# Substitutions in a minibinder against a bacterial HTH arsR-type protein

Our target is an HTH arsR-type domain-containing protein from bacteria.

Here is its sequence: MSDKLLESQAAVFKALGHPSRLLMVKALAGGERCVCELRTLVGADMSTVSKHLTVLKNAGVVEADRRGNNIYYRLVLTCLSGVFTCLDADSRCPGVQRPGKCSCS

And here is our starting minibinder: SLEEEFIEEAKEMMREMVEEAAEETGLLSDEHKDYLYDFLDDLIIKHVEKKGKFKDENDMFQEFAYAMLEGDDIIKEFIEELEEEEENQ

Structure prediction before any mutation:
């Protein structure tokens, strides 16, 4: 049972381990979005965007909801907002080497 | 056309999804894959037939995203049935 939990948790991190997927999840932390908004955000073709969203859905990170002709996605693992807050604080000190002090937590 | 683009892109992605599932599970024989390819091809055609003509690229992409969700569910359900058959043996 603990092995299944760790596998599930590892799958979440694997799903986040792509810049395009991470970008979409960060956007969804701010609220649900239709699939066209997510495509515009990523700037990739529809097959690539759809595959990324399927990876995120299968990992339990996001959920899809069809509303008429539109598909909306929402963040299910809302706890990830805290992770992004932490990472964003670090990214305010961007680059590999910076002359000043970083205030990341 | 948008309809031709939809069909080509959806077929390619559905085949990738089947191949990935086969690699991950080890449960899909060549015969199983051929069945899924045919079933998913039919599903793709039905999406185009139901729409008739896409209004624009956004309309096509919305339908594409829906088709991919259905295809993923179909592949997962098929694999679950195979797992049940294996357990009954």

All the structures and outcomes that follow come from computation, and none is measured by experiment.

## Step 1: Asn58 to Asp and Leu69 to Ile

As long as Asn58 to Asp and Leu69 to Ile are included, the binder is predicted to outbind the starting design. Both sit in its third helix. Asp58 rests against target Cys36, as the asparagine does. Leu69 leans on target Lys57 and Ala64, whereas isoleucine only grazes those, along with Ile71 and Tyr73. These contacts don't explain the gain, and we can't credit either substitution alone. Both go into our baseline, the best design so far.

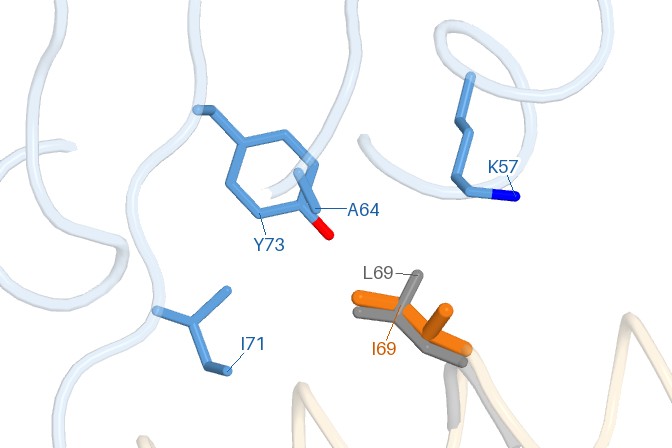
Leu69 to Ile, with the old side chain in gray, the new one in orange, and target Lys57, Ala64, Ile71 and Tyr73 in blue. In every panel, a dashed line is a polar contact in that particular model; the text counts only contacts that most of the models share.

## Step 2: Phe61 to Ile and Gln62 to Tyr

When Phe61 to Ile and Gln62 to Tyr are applied, predicted binding weakens sharply. In the baseline's third helix, Phe61 covers target Val35, Cys36, Arg39, Met46 and Val49, while Gln62 hydrogen-bonds to target Asn70 and the backbone of Ile71. The variant can't be placed reliably, so we can only suspect that this fit is disrupted. We keep neither.

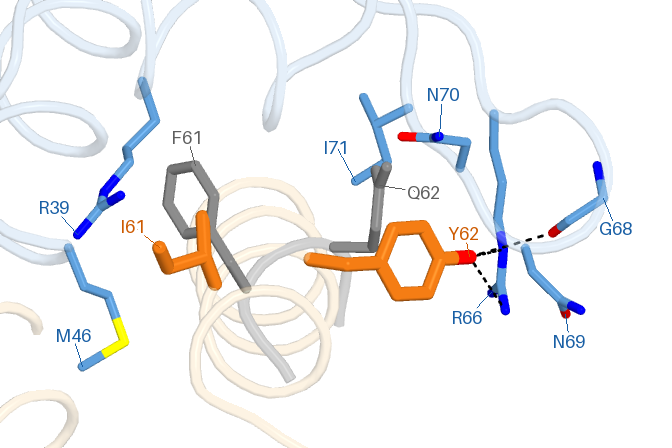
Phe61 to Ile and Gln62 to Tyr, near target Arg39, Met46, Asn70 and Ile71.

## Step 3: Met13 to Tyr and Glu63 to Lys

Per the model, Met13 to Tyr with Glu63 to Lys probably impairs recognition severely. In the first helix, Met13 touches target Ser47, Ser50 and Lys51; tyrosine leaves Ser47 and hydrogen-bonds to target Thr54. In the third, lysine gives up Glu63's salt bridge to target Arg66, as we'd expect from reversing the charge. Binder Asp72 and Asp73 also lose their links to target Asn58 and Lys57, respectively. The baseline stands.

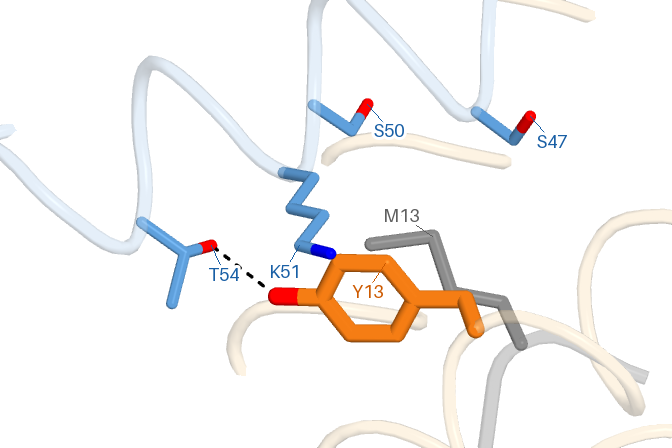
Met13 to Tyr, with target Ser47, Ser50, Lys51 and Thr54.

## Step 4: Glu9 to Asp and Lys76 to Asp

Against the baseline, Glu9 to Asp with Lys76 to Asp is predicted to give a far poorer binder. In the first helix, Asp9 still touches target Met46 but lacks glutamate's hydrogen bond to target Ser47, presumably because it is shorter. In the third, Lys76 lies against target Asn58, while aspartate finds no lasting partner. Either loss could matter, and we drop both substitutions.

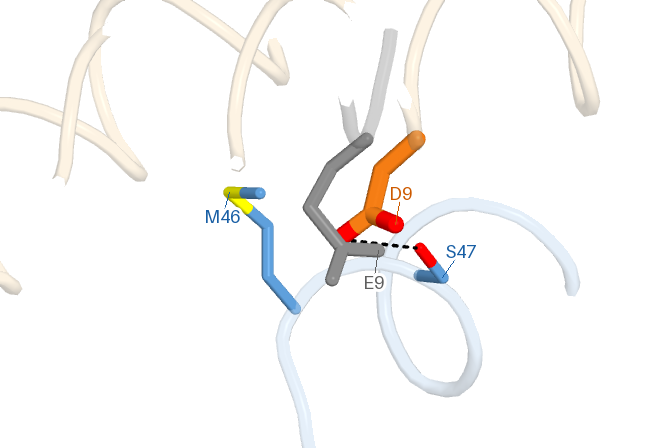
Glu9 to Asp, beside target Met46 and Ser47.

## Step 5: Glu63 to Asp

As long as Glu63 to Asp is included, the binder is expected to fall far short of the baseline. Both acids form a salt bridge with target Arg66, so the contacts don't account for this. Perhaps the shorter side chain makes the bridge with poorer geometry. Glutamate stays.

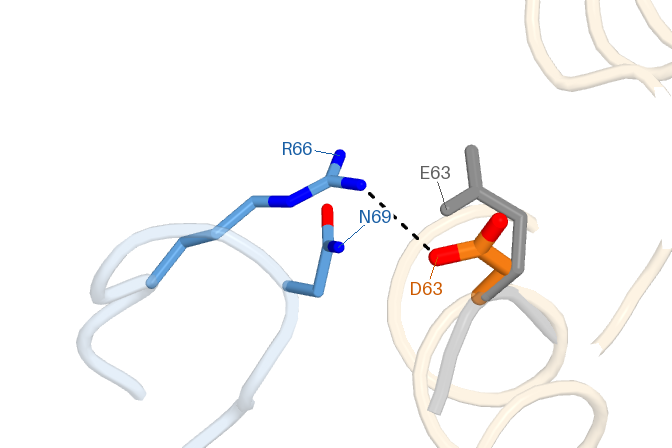
Glu63 to Asp, with target Arg66 and Asn69.

## Step 6: Phe61 to Met and Tyr66 to Met

When Phe61 to Met and Tyr66 to Met are applied, modelled binding stays about the same. Met61, flexible and nonpolar, reaches all of phenylalanine's partners except target Val49. Further along the third helix, Met66 lies against target Arg66 and Ile71, as tyrosine does, though binder Glu63 loses its bridge to that arginine. With no clear gain, we keep the baseline.

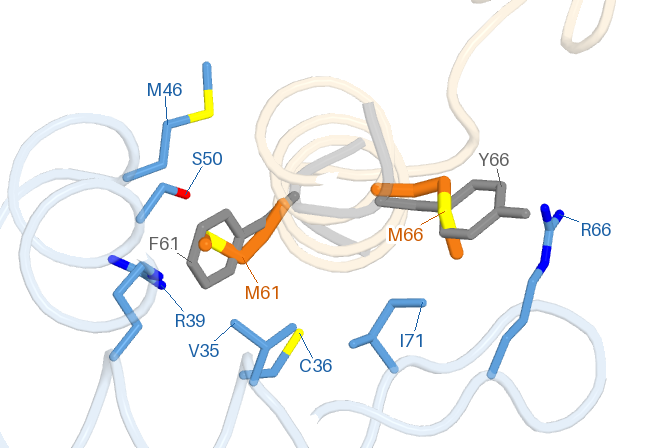
Phe61 to Met and Tyr66 to Met, among target Val35, Cys36, Arg39, Met46, Arg66 and Ile71.

## Step 7: Glu5 to Arg and Phe64 to Asn

Per the model, Glu5 to Arg with Phe64 to Asn probably damages recognition badly. Glu5, in the first helix, only brushes target Met46, and arginine makes no stable contact. Phe64, in the third, spans target Met46, Ser47 and Ser50; asparagine keeps Met46 and hydrogen-bonds to Ser50, but offers much less nonpolar surface.

Elsewhere, binder Asp58 gains a salt bridge to target Arg39, while binder Glu9 and Glu20 lose their bonds to target Ser47 and Lys51. The missing ring is a plausible cause, though this pair can't establish that. Neither goes forward.

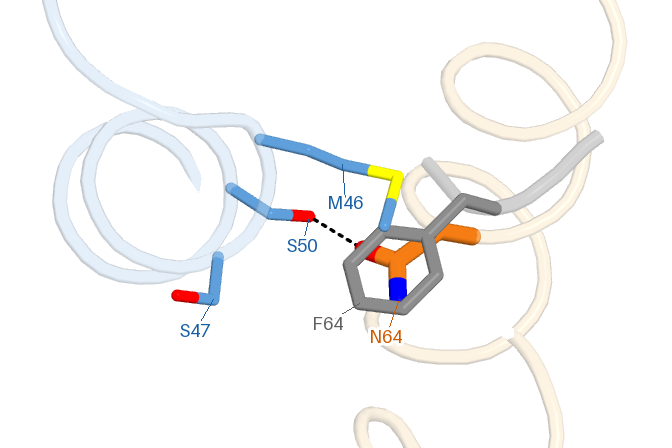
Phe64 to Asn, with target Met46, Ser47 and Ser50.

## Step 8: Lys76 to Asn

Against the baseline, Lys76 to Asn is predicted to make a better binder. Where lysine simply touches target Asn58, asparagine hydrogen-bonds to it. Amides can both donate and accept hydrogen bonds, which may be why this one suits the site. Asn76 joins the baseline.

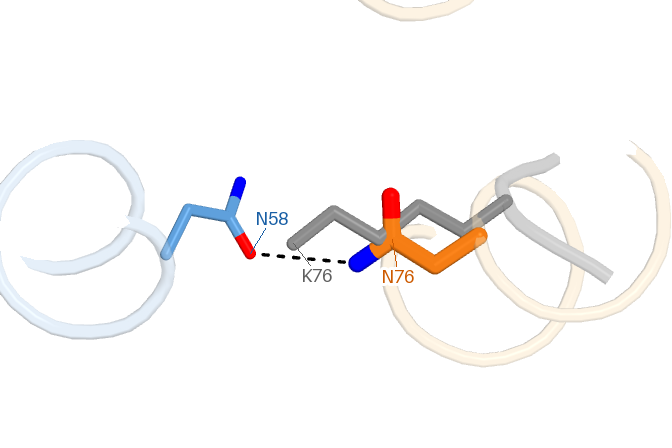
Lys76 to Asn, beside target Asn58.

## Step 9: Met13 to Phe and Phe64 to Pro

As long as Met13 to Phe and Phe64 to Pro are included, the binder is predicted to underperform the baseline by a wide margin. Both original residues meet target Ser47 and Ser50, and we get no trustworthy arrangement for their replacements. Proline lacks the backbone hydrogen that a helix relies on, so it may distort the third helix as well as removing the ring. We discard the pair.

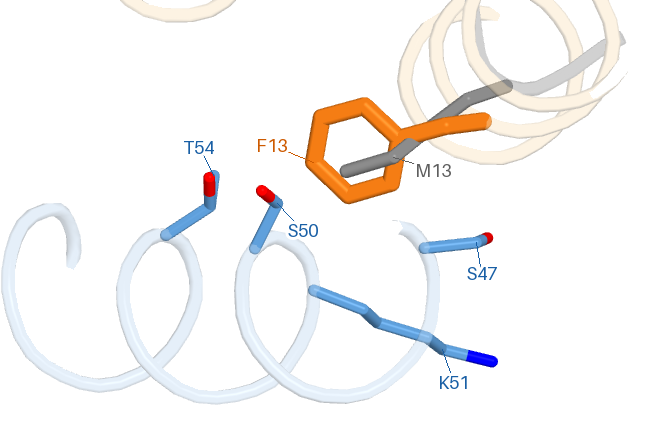
Met13 to Phe, near target Ser47, Ser50, Lys51 and Thr54.

## Step 10: Gln62 to Glu

When Gln62 to Glu is applied, binding is expected to weaken. Yet glutamate keeps the contacts with target Cys36 and Asn70, retains the hydrogen bonds to Asn70 and the Ile71 backbone, and even reaches target Val35. No lost contact explains the result; partly burying a charge may be the cost. We keep glutamine.

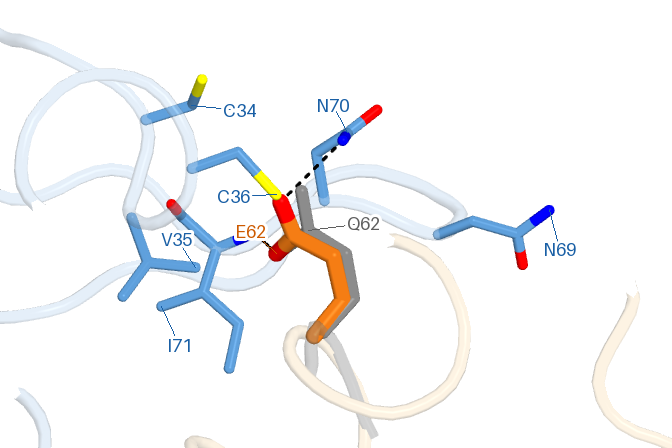
Gln62 to Glu, with target Val35, Cys36, Asn70 and Ile71.

## Step 11: Phe64 to Lys

Per the model, Phe64 to Lys probably impairs recognition greatly. We remove the ring that covers target Met46, Ser47 and Ser50, and the lysine variant has no dependable placement. This time position 64 changes alone, which supports the inference from asparagine and proline that this patch needs a broad nonpolar face. Phenylalanine remains.

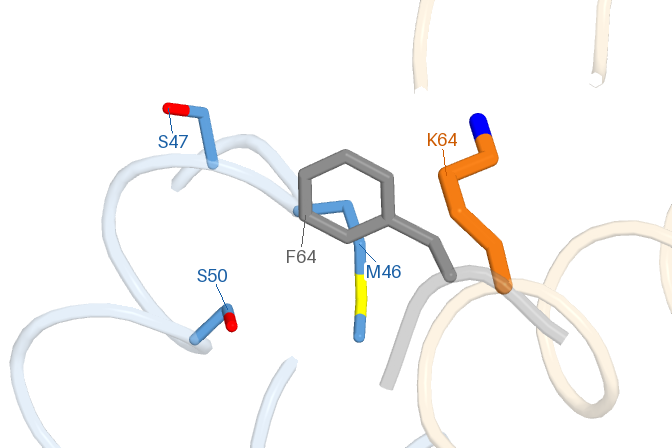
Phe64 to Lys, near target Met46, Ser47 and Ser50.

## Step 12: Tyr66 to Met

Against the baseline, Tyr66 to Met alone is predicted to leave us a poorer binder. Both side chains lie against target Arg66 and Ile71, so the partners don't tell us why. A flat aromatic ring may simply fit against arginine better. Tyrosine stays.

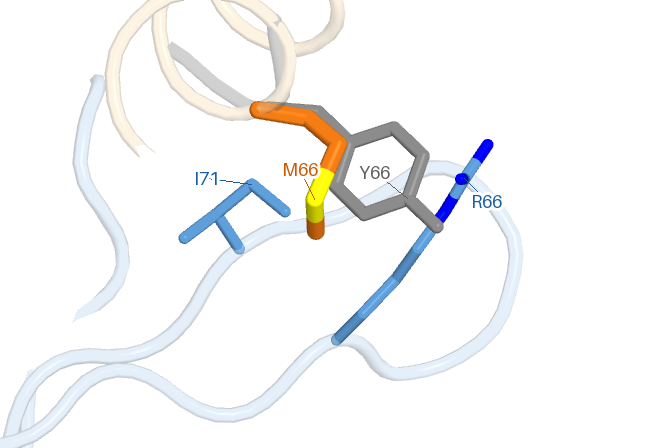
Tyr66 to Met, beside target Arg66 and Ile71.

## Step 13: Gln62 to Arg and Glu63 to Val

When Gln62 to Arg and Glu63 to Val are applied, the predicted hold on the target loosens. Arg62 still touches target Cys36 and Asn70, but without glutamine's hydrogen bonds. Val63 can't form the salt bridge to target Arg66 and finds no other consistent contact. Either polar loss could contribute, and the baseline is unchanged.

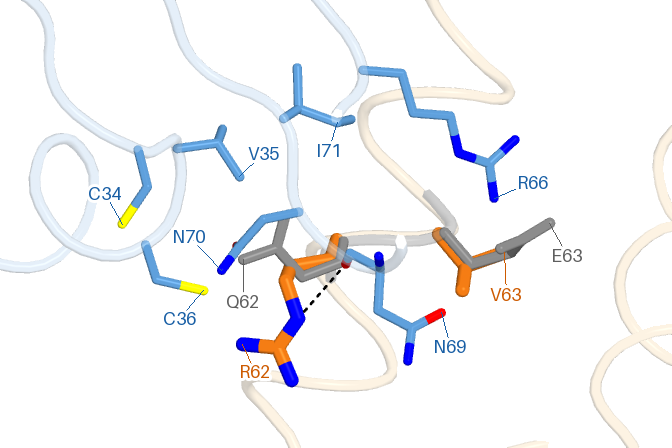
Gln62 to Arg and Glu63 to Val, with target Cys36, Arg66, Asn70 and Ile71.

## Step 14: Met13 to Val and Met60 to Phe

Per the model, Met13 to Val with Met60 to Phe probably leaves recognition much worse. The smaller Val13 keeps target Ser47 and Lys51 but misses Ser50. In the third helix, Phe60 loses methionine's contact with target Met46.

The effects spread. Binder Glu9 also leaves target Met46, and binder Phe61 loses target Val35 and Val49. A new salt bridge from binder Glu57 to target Arg39 apparently can't compensate. We keep neither substitution.

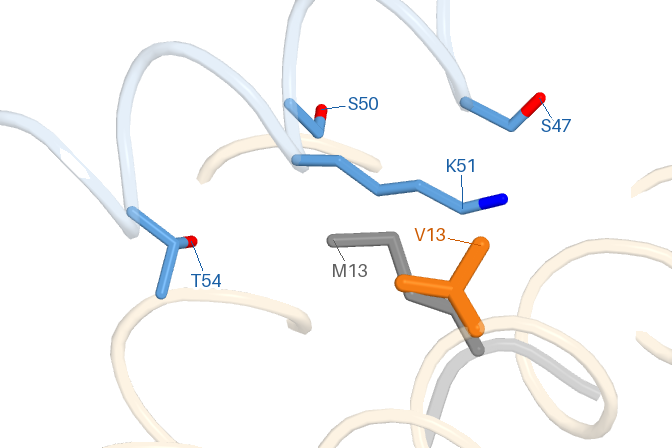
Met13 to Val, with target Ser47, Ser50, Lys51 and Thr54.

## Step 15: Glu63 to Leu and Tyr66 to Thr

Against the baseline, Glu63 to Leu with Tyr66 to Thr is predicted to give a weaker binder. Leucine forfeits the bridge to target Arg66, and the short threonine only skims target Arg66 and Ile71, where tyrosine sits snugly. Both substitutions draw back from the same arginine, which may explain the decline. Both are set aside.

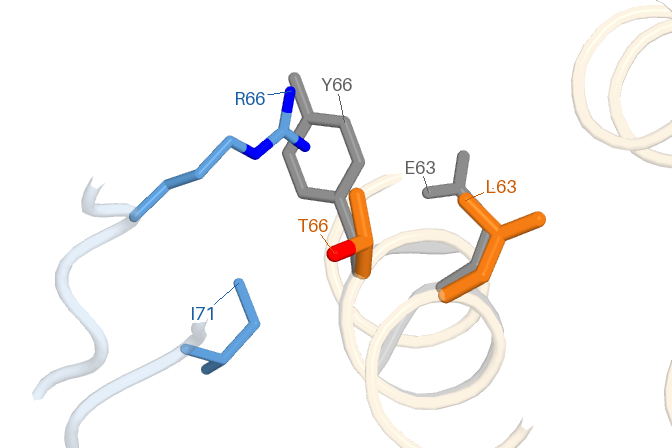
Glu63 to Leu and Tyr66 to Thr, near target Arg66 and Ile71.

## Step 16: Met13 to Leu and Phe61 to Met

As long as Met13 to Leu and Phe61 to Met are included, the binder is predicted to outbind the baseline. Leu13 keeps target Lys51 but gives up Ser47 and Ser50. Met61 holds target Val35, Cys36, Arg39 and Met46, but not Val49.

The gains appear elsewhere: binder Ala65 now meets target Ile71, and binder Tyr66 hydrogen-bonds to target Arg66. Perhaps the pair lets the third helix settle more favorably, though neither substitution is tested alone. Both enter the baseline.

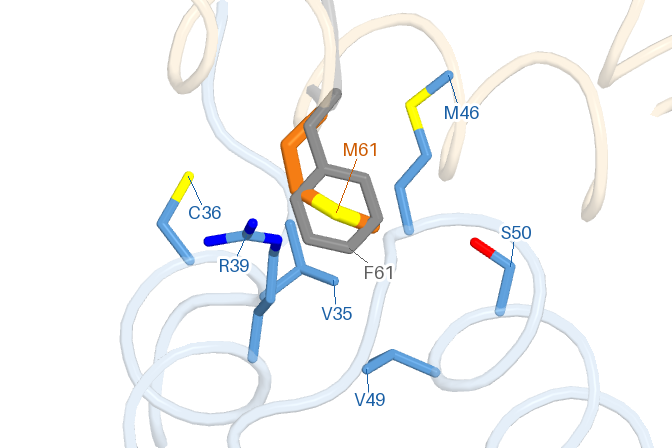
Phe61 to Met, among target Val35, Cys36, Arg39, Met46 and Val49.

## The final design: Leu13, Asp58, Met61, Ile69 and Asn76

Our best design carries Met13 to Leu, Asn58 to Asp, Phe61 to Met, Leu69 to Ile and Lys76 to Asn. It is predicted to bind far better than the start, and its interface is modelled with confidence.

Here is its sequence: SLEEEFIEEAKELMREMVEEAAEETGLLSDEHKDYLYDFLDDLIIKHVEKKGKFKDEDDMMQEFAYAMIEGDDIINEFIEELEEEEENQ

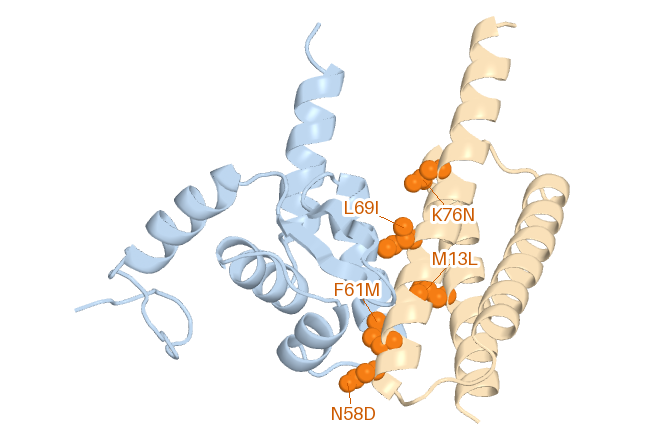
The whole final complex, with the target in pale blue, the binder in pale orange and the side chains that differ from the start as orange spheres.

So what does this target want? The predictions favor a third helix with a nonpolar center: Met60, Met61 and Phe64 around target Met46, and Ala65 against target Val35 and Ile71. Beside that center, they favor neutral Gln62 bonding to target Asn70 and Ile71, and aromatic Tyr66 against target Arg66. Glutamate is the safest choice at binder position 63, since every variant replacing it fares worse, although its salt bridge isn't among the final contacts.

Around the edges, the favored design is largely polar. Binder Asp72 and Asn76 hydrogen-bond to target Asn58, and binder Asp73 pairs with target Lys57. From the first helix, Glu9 bonds to target Ser47, while Glu16 and Glu20 pair with target Lys51, which also touches binder Leu13.

The single substitutions argue against lysine at binder position 64, glutamate at 62, aspartate at 63 and methionine at 66. More tentatively, because these come in pairs, the predictions also disfavor aromatic residues or valine at 13, a shorter acid at 9, and proline or asparagine at 64.